Mutational analysis of an antibody Fv modelled against Csx16

The target was the CRISPR-associated protein Csx16 from Thiomicrospira.

Target sequence (residues cited without a prefix): MSTYVVTRHKGALDWLTQEGFLFDAHIAHLDISSLVAGDVVVGNLPIPMVAELTNKQVRYWHLAFDVPFELRGQELTAAQLRTLGISLKSYCVTEVLNQ

Starting Fv (heavy chain H: and light chain L:, each numbered sequentially): VH: EVKLVESGGDLVKPGGSLKLSCAASGFTFSFYRLSWVRQTPDKRLEWVATINNVNDSTYYPDSVKGRFTISRDNAKNTLYLQIDSLKSEDTAIYFCARSEPNSGMDYWGQGTSVTVSS VL: DIVMTQSPATLSVTPGDRVSLSCRASQTIDDYLHWYQQKSHESPRLLIKFASERLSGIPSRFSGSGSGSDFTLSINSVEPEDVGVYYCQNGYGFSRTFGGGTKLEIK

A model of the two together, with the target as the first chain:
């Protein structure tokens, strides 16, 4: 079992470390084909990718935070993200299919 | 309502082993970090173990590393502490506590008493 | 492990006094410092998180300050129900160590 962090937010990565979340790698591009059941992904993935993780029995934790309009486009620190309510939320996603 | 209830404290001999349990209710157990904190007779609080909710990583202070094992069973909403090679210094009240990100330990159990005596 | 040092060990006061409790970390922990109160025969209670953020239901006479490695808990007018032991705790990184505590008692 391995834990991968997939985020472009330096402040979110810092926040994870400051909060004491251990992970095996920070990666820029997630190759879902290399993941196995029991692996963990932490990040800000689009819903279709989360659905693929769910199908592979890979656990997903979403880095959840709301950015006010006046702060959009800025690189936010871990302290700023904490003030904005950054959290980890677990999601499973199932695609509804046409038969 | 959040509840944490410790059990398994006992009178044990040095060199023995003991397994403590903490039964949780009133919250989604798998979403929280869980810790064991003991209080020695001189009223000092000593953090002894934490288990992470994301990937079940475990952390211990040097003083108990190798003798203490924290674990959790999310299906049973139960936290455990295995204590091996018991020493007189392990005599304490053992609390379980939870925390979420961006917070300290906001809920604590009532504690279970461990006495290590010849 | 991060060592947390509290002073004084005991503080004897008269109701209405303003008091300050000190906590020092062995390395910088930014503002990841939490304060707890423990009354006799009770479990610890989280008072203040992140050095200065008072939890809901905590009286406004309690306040926290500091960052880096030096922190203070202040009670601006001590009341008799404040008797107990006060602990600081590191929340930075992978350890959750506590200070040795400050016992607050009424003369």

Nothing was measured in the laboratory; all structures and outcomes were computational predictions.

Candidate 1, H:p.Pro101Ser/H:p.Asn102Arg/L:p.Phe50Ser, was expected to bind far more weakly than the starting Fv, which remained the working design. In CDR-H3, H:Pro101 had rested against target Trp15 and Phe21, while H:Asn102 had hydrogen-bonded to Trp15, Glu19 and the Ile86 backbone. L:Phe50 in CDR-L2 had lain against Arg82. The candidate could not be placed reliably, but an arginine beside Arg82 may have caused repulsion.

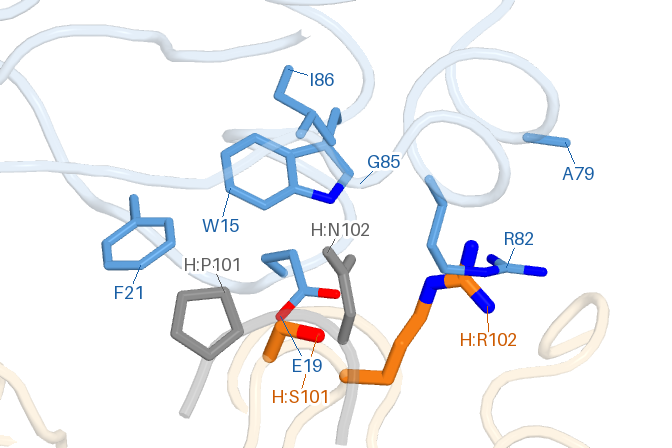
H:p.Asn102Arg and H:p.Pro101Ser are overlaid on the earlier pose, with old side chains gray, new ones orange and target residues, including Trp15, Phe21 and Arg82, blue. The close-ups each come from a single predicted structure, whose polar contacts are dashed; some don't hold up in repeat predictions, and the text doesn't count them.

For candidate 2, H:p.Pro101Asn/L:p.Gly93Gln was predicted to harm binding. L:Gln93 in CDR-L3 kept the backbone hydrogen bond to Gln18 and added packing there. H:Asn101 retained Phe21 but lost Trp15, and neighbouring H:Asn102 shifted its contacts from Trp15 and Arg82 toward Gln18 and Glu19. The rigid proline may have held the loop against Trp15.

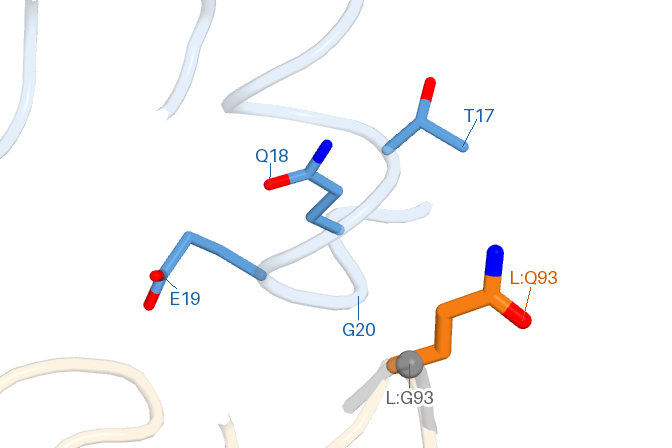
L:p.Gly93Gln is shown with target Thr17, Gln18, Glu19 and Gly20.

Following H:p.Val54Ser/H:p.Asn102Asp/L:p.Tyr32Asp, candidate 3 was predicted to bind far more weakly. No dependable pose emerged. H:Val54 in CDR-H2 had offered a nonpolar surface to Phe21 and Trp61, and L:Tyr32 in CDR-L1 had hydrogen-bonded to Gln18. Reduced hydrophobic contact and new negative charges near Glu19 were both plausible causes.

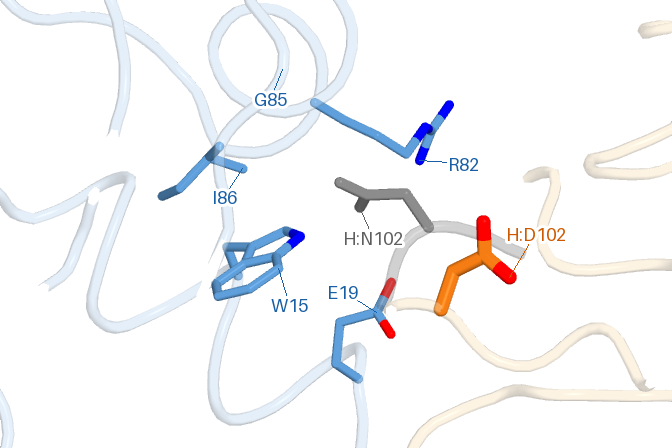
H:p.Asn102Asp is overlaid on the earlier pose beside target Trp15, Glu19, Arg82 and Ile86.

Candidate 4, H:p.Phe31Leu/H:p.Asn53Ser, was expected to bind more strongly and became the working design. In CDR-H1, H:Phe31 had contacted Ser90, whereas H:Leu31 lay against Trp61. H:Ser53 in CDR-H2 also settled against Trp61, which the asparagine had only grazed. Better coverage of this aromatic strand residue apparently outweighed the loss of H:Arg33 packing with Phe21 and of the H:Tyr59 hydrogen bond to Gly20, although neither mutation was tested alone.

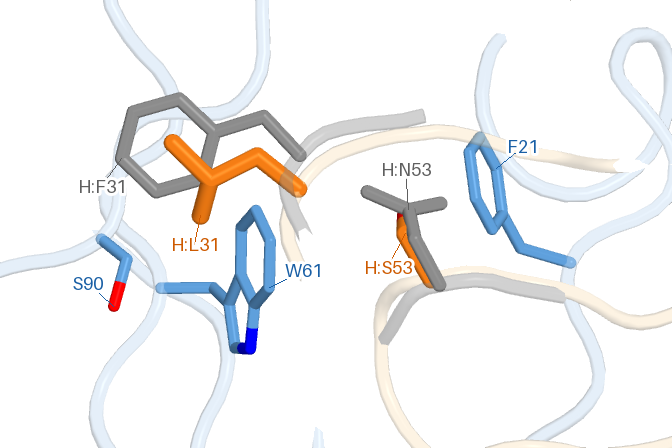
H:p.Asn53Ser and H:p.Phe31Leu are shown with target Phe21, Trp61 and Ser90.

In candidate 5, H:p.Asn102Ser/L:p.Gly91Ser was detrimental to predicted binding. H:Ser102 kept only the hydrogen bond from its backbone to Glu19, and was probably too short to reach Trp15, Arg82 and Ile86. The salt bridge between H:Arg33 and Glu19 also disappeared. L:Ser91 in CDR-L3, like the glycine, scarcely met Gln18.

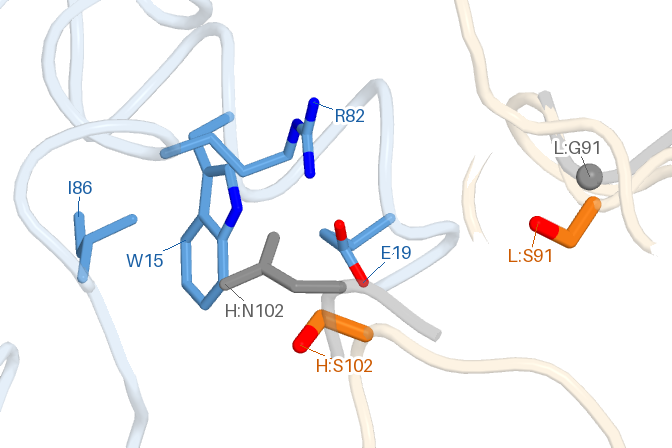
H:p.Asn102Ser and L:p.Gly91Ser are shown with target Trp15, Glu19, Arg82 and Ile86.

After H:p.Leu31Phe/H:p.Ser53Asn/L:p.Tyr32Glu, candidate 6 was computed to bind much more weakly. Its position on the target was unresolved. The heavy-chain reversions removed the residues that had newly engaged Trp61, and L:Tyr32 had been hydrogen-bonded to Gln18 and Arg82. Because this candidate differed from the starting Fv only by L:Glu32, the result suggested that an acid near Glu19 was a poor substitute for the tyrosine.

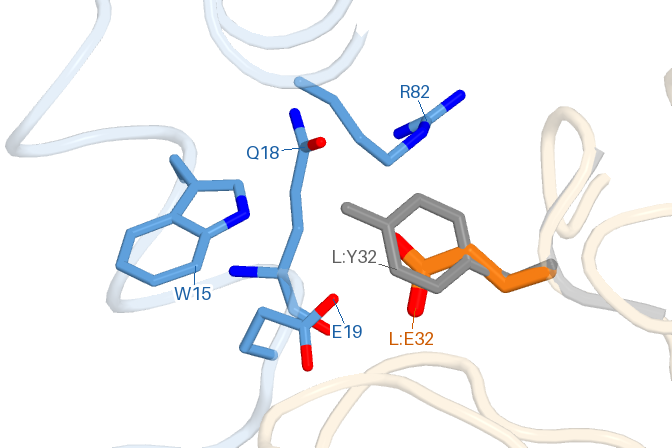
L:p.Tyr32Glu is overlaid on the earlier pose beside target Gln18, Glu19 and Arg82.

For candidate 7, H:p.Ser30Asp/L:p.Asp30Glu, expected binding was on par with the working design, which was retained. Both CDR1 positions had been marginal to the interface. H:Asp30 now formed a salt bridge with Arg59 and L:Glu30 a hydrogen bond with Gln18, while the H:Val54 backbone lost its bond to Trp61. That loss, or the cost of stripping water from charged groups, may have offset the gains.

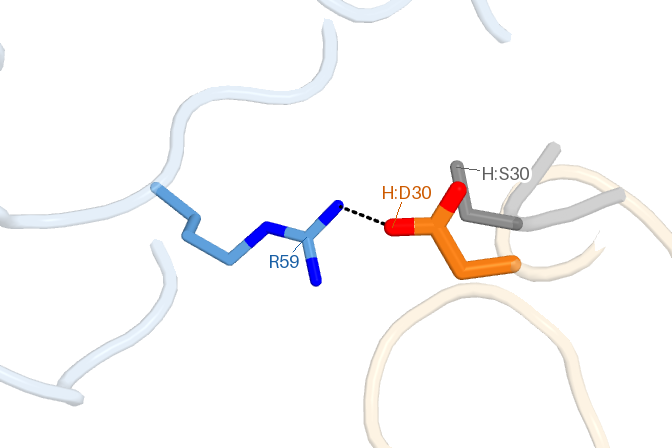
H:p.Ser30Asp is shown with target Arg59.

In candidate 8, H:p.Thr58Pro/L:p.Tyr92Ile was predicted to be very harmful to binding. H:Pro58 gave up a glancing contact with Leu22, L:Ile92 in CDR-L3 met Gln18 as the tyrosine had, and H:Arg33 lost its salt bridge to Glu19. These changes did not fully explain so large an effect, though proline could have distorted CDR-H2.

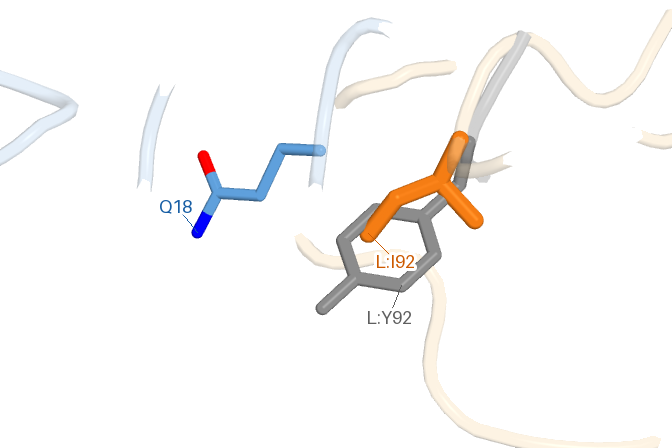
L:p.Tyr92Ile is shown with target Gln18.

Following H:p.Leu31Ala/H:p.Asn102Arg, modelled binding of candidate 9 was far weaker. The short H:Ala31 hardly reached Trp61. H:Arg102 only brushed Glu19, Arg82 and Ile86 and made none of the asparagine's hydrogen bonds, consistent with a site suited to a compact, neutral amide. The H:Arg33 salt bridge to Glu19 was again lost.

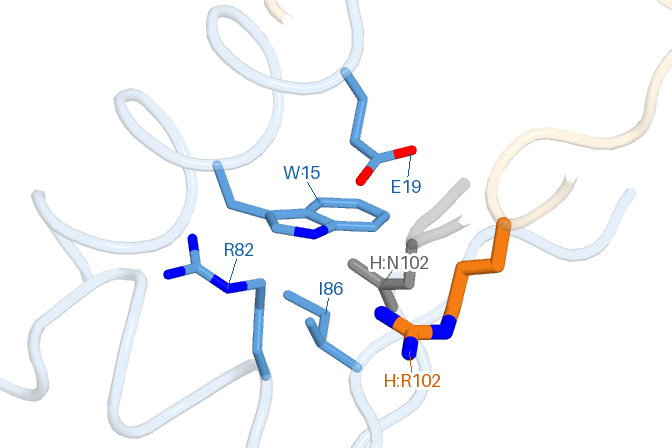
H:p.Asn102Arg is shown with target Trp15, Glu19, Arg82 and Ile86.

Candidate 10, H:p.Leu31Phe/H:p.Leu34Glu/H:p.Ser53Asn, was expected to bind far more weakly than the working design. Both reverted residues were left with only faint contact to Trp61. Position H:34 had no persistent target contact in either form, but it normally points into the antibody core, where a charge could have unsettled CDR-H1.

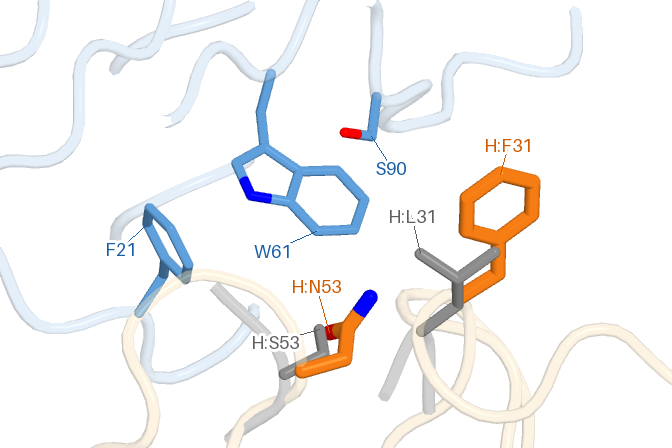
H:p.Ser53Asn and H:p.Leu31Phe are shown with target Phe21, Trp61 and Ser90.

In candidate 11, H:p.Ser30Met/H:p.Val54Asp/L:p.Asp31Gln severely impaired predicted binding. No reliable complex was obtained. H:Ser30 had made little contact, but H:Val54 had sat against Phe21 and Trp61, an aromatic surface unlikely to suit a carboxylate. The mutations also removed the salt bridge from L:Asp31 in CDR-L1 to Arg82, and their effects could not be separated.

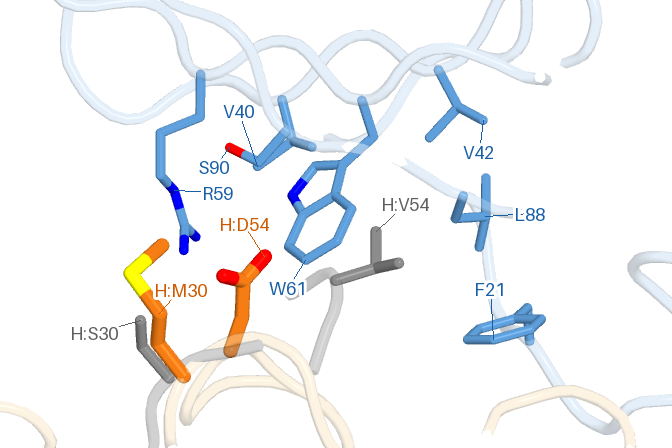
H:p.Val54Asp and H:p.Ser30Met are overlaid on the earlier pose beside target Phe21, Arg59 and Trp61.

With L:p.Asp30Ala/L:p.Gly93Pro/L:p.Phe94Tyr, candidate 12 was predicted to bind much more weakly. Its pose was too uncertain to assign contacts. Previously, L:Asp30 had skirted Gln18, L:Phe94 had covered Gly20, Phe21 and Leu22, and L:Gly93 had shared a main-chain hydrogen bond with Gln18. Proline, which restricts the backbone and lacks an amide hydrogen, may have prevented that pairing.

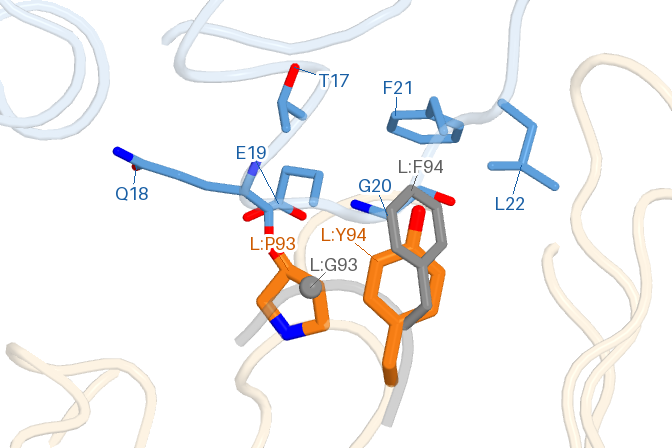
L:p.Phe94Tyr and L:p.Gly93Pro are shown with target Thr17 through Leu22.

Candidate 13, H:p.Ser53His/L:p.Gly91Pro, was expected to bind about as well as the working design and was not adopted. H:His53 kept the Trp61 contact and extended to Phe21, L:Pro91 stayed at the fringe of Gln18, and H:Tyr59 regained its bond to the Gly20 backbone. Position H:53 thus appeared to have room for a ring, without evident benefit.

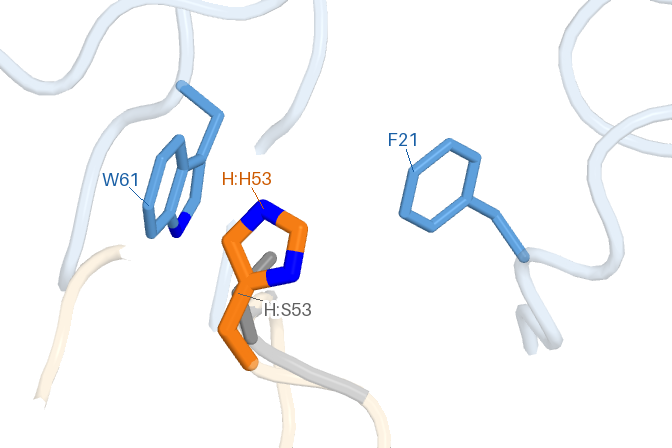
H:p.Ser53His is shown with target Phe21 and Trp61.

In candidate 14, H:p.Ser30Asp/H:p.Tyr59Leu/L:p.Phe50Met benefited predicted binding, and all were carried forward. H:Asp30 again paired with Arg59. H:Leu59 in CDR-H2 lightly touched Gly20 and Leu22 instead of Glu19 and Gly20. L:Met50 made less contact with Arg82 than the phenylalanine had, while L:Tyr32 came against Arg82 and moved its hydrogen bond from Gln18 to Glu19. H:Arg33 also replaced L:Phe94 as a partner of Phe21. Since the same salt bridge had brought no net gain in candidate 7, it could not be given sole credit.

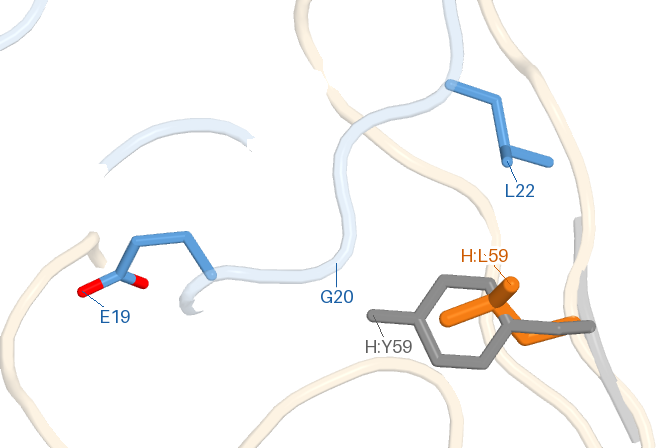
H:p.Tyr59Leu is shown with target Glu19, Gly20 and Leu22.

Following H:p.Ser53Pro/L:p.Asp30Leu/L:p.Tyr32Arg, candidate 15 was computed to bind about as strongly as before, and the working design was unchanged. L:Arg32 gave up the tyrosine's Arg82 contact but formed a salt bridge with Glu19 and a hydrogen bond with Gln18. L:Leu30 drew closer to Gln18, and H:Pro53 met both Phe21 and Trp61. These gains may have been balanced by H:Arg33 and H:Pro101 losing their packing against Phe21.

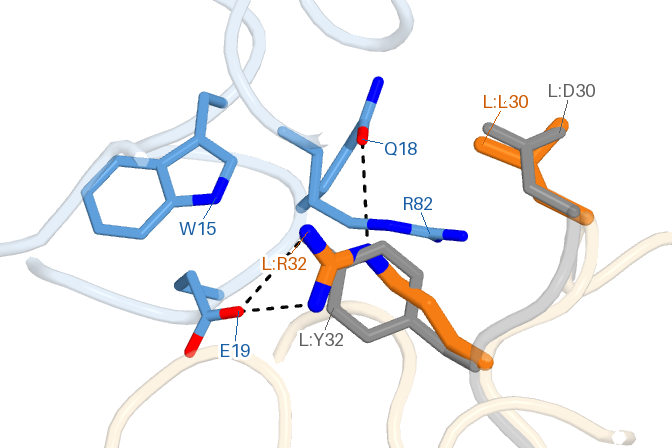
L:p.Tyr32Arg and L:p.Asp30Leu are shown with target Gln18, Glu19 and Arg82.

Candidate 16, H:p.Asp106Glu/L:p.Phe94Gln, was expected to bind more strongly than the working design and replaced it. Position H:106 in CDR-H3 made no lasting target contact before or after. L:Phe94 had rested on Thr17, Gly20 and Leu22, whereas L:Gln94 merely skimmed Gly20 and Leu22. The contacts did not explain the improvement.

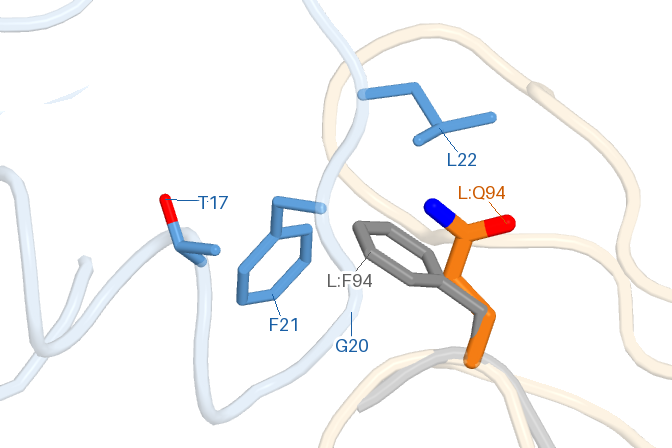
L:p.Phe94Gln is shown with target Thr17, Gly20, Phe21 and Leu22.

Candidate 16 was the best design overall, with a confidently modelled interface and far stronger predicted binding than the starting Fv. It carried H:p.Ser30Asp/H:p.Phe31Leu/H:p.Asn53Ser/H:p.Tyr59Leu/H:p.Asp106Glu/L:p.Phe50Met/L:p.Phe94Gln.

Final Fv: VH: EVKLVESGGDLVKPGGSLKLSCAASGFTFDLYRLSWVRQTPDKRLEWVATINSVNDSTLYPDSVKGRFTISRDNAKNTLYLQIDSLKSEDTAIYFCARSEPNSGMEYWGQGTSVTVSS VL: DIVMTQSPATLSVTPGDRVSLSCRASQTIDDYLHWYQQKSHESPRLLIKMASERLSGIPSRFSGSGSGSDFTLSINSVEPEDVGVYYCQNGYGQSRTFGGGTKLEIK

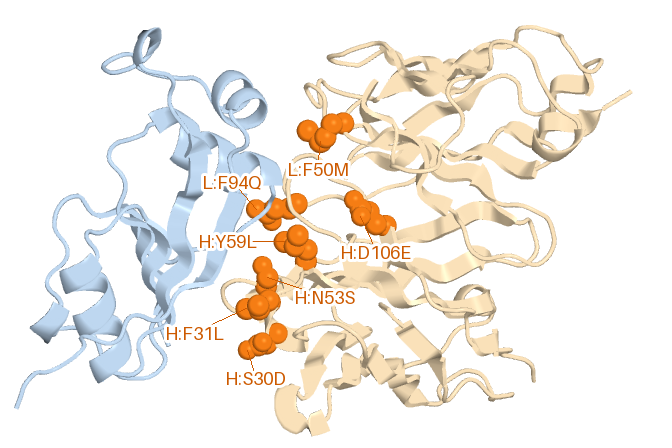
The final complex is shown with the target pale blue, the binder pale orange and side chains that differ from the start as orange spheres.

Taken together, the predictions favored a binder that covered the target's aromatic Trp15, Phe21 and Trp61 with uncharged side chains of modest size: proline at H:101, valine at H:54, leucine at H:31 and serine at H:53, where histidine and proline also appeared tolerable. They favored asparagine at H:102, bridging Trp15 and the Ile86 backbone, and hydrogen-bond donors or positive charges around the helical Gln18 and Glu19, supplied by H:Arg33, L:Arg96 and tyrosine or possibly arginine at L:32. L:Tyr92 and the L:Gly93 backbone held Gln18, the unvaried H:Asn52 and H:Asn55 bonded to the backbone of Gly20 and Leu22, respectively, and an acid at H:30 complemented Arg59. Aromatic residues were dispensable at H:59, L:50 and L:94. Although mutations were always tested in combination, the predictions argued against replacing H:Pro101 or H:Asn102, against acids at L:32, H:34 or H:54, and against proline at H:58 or L:93.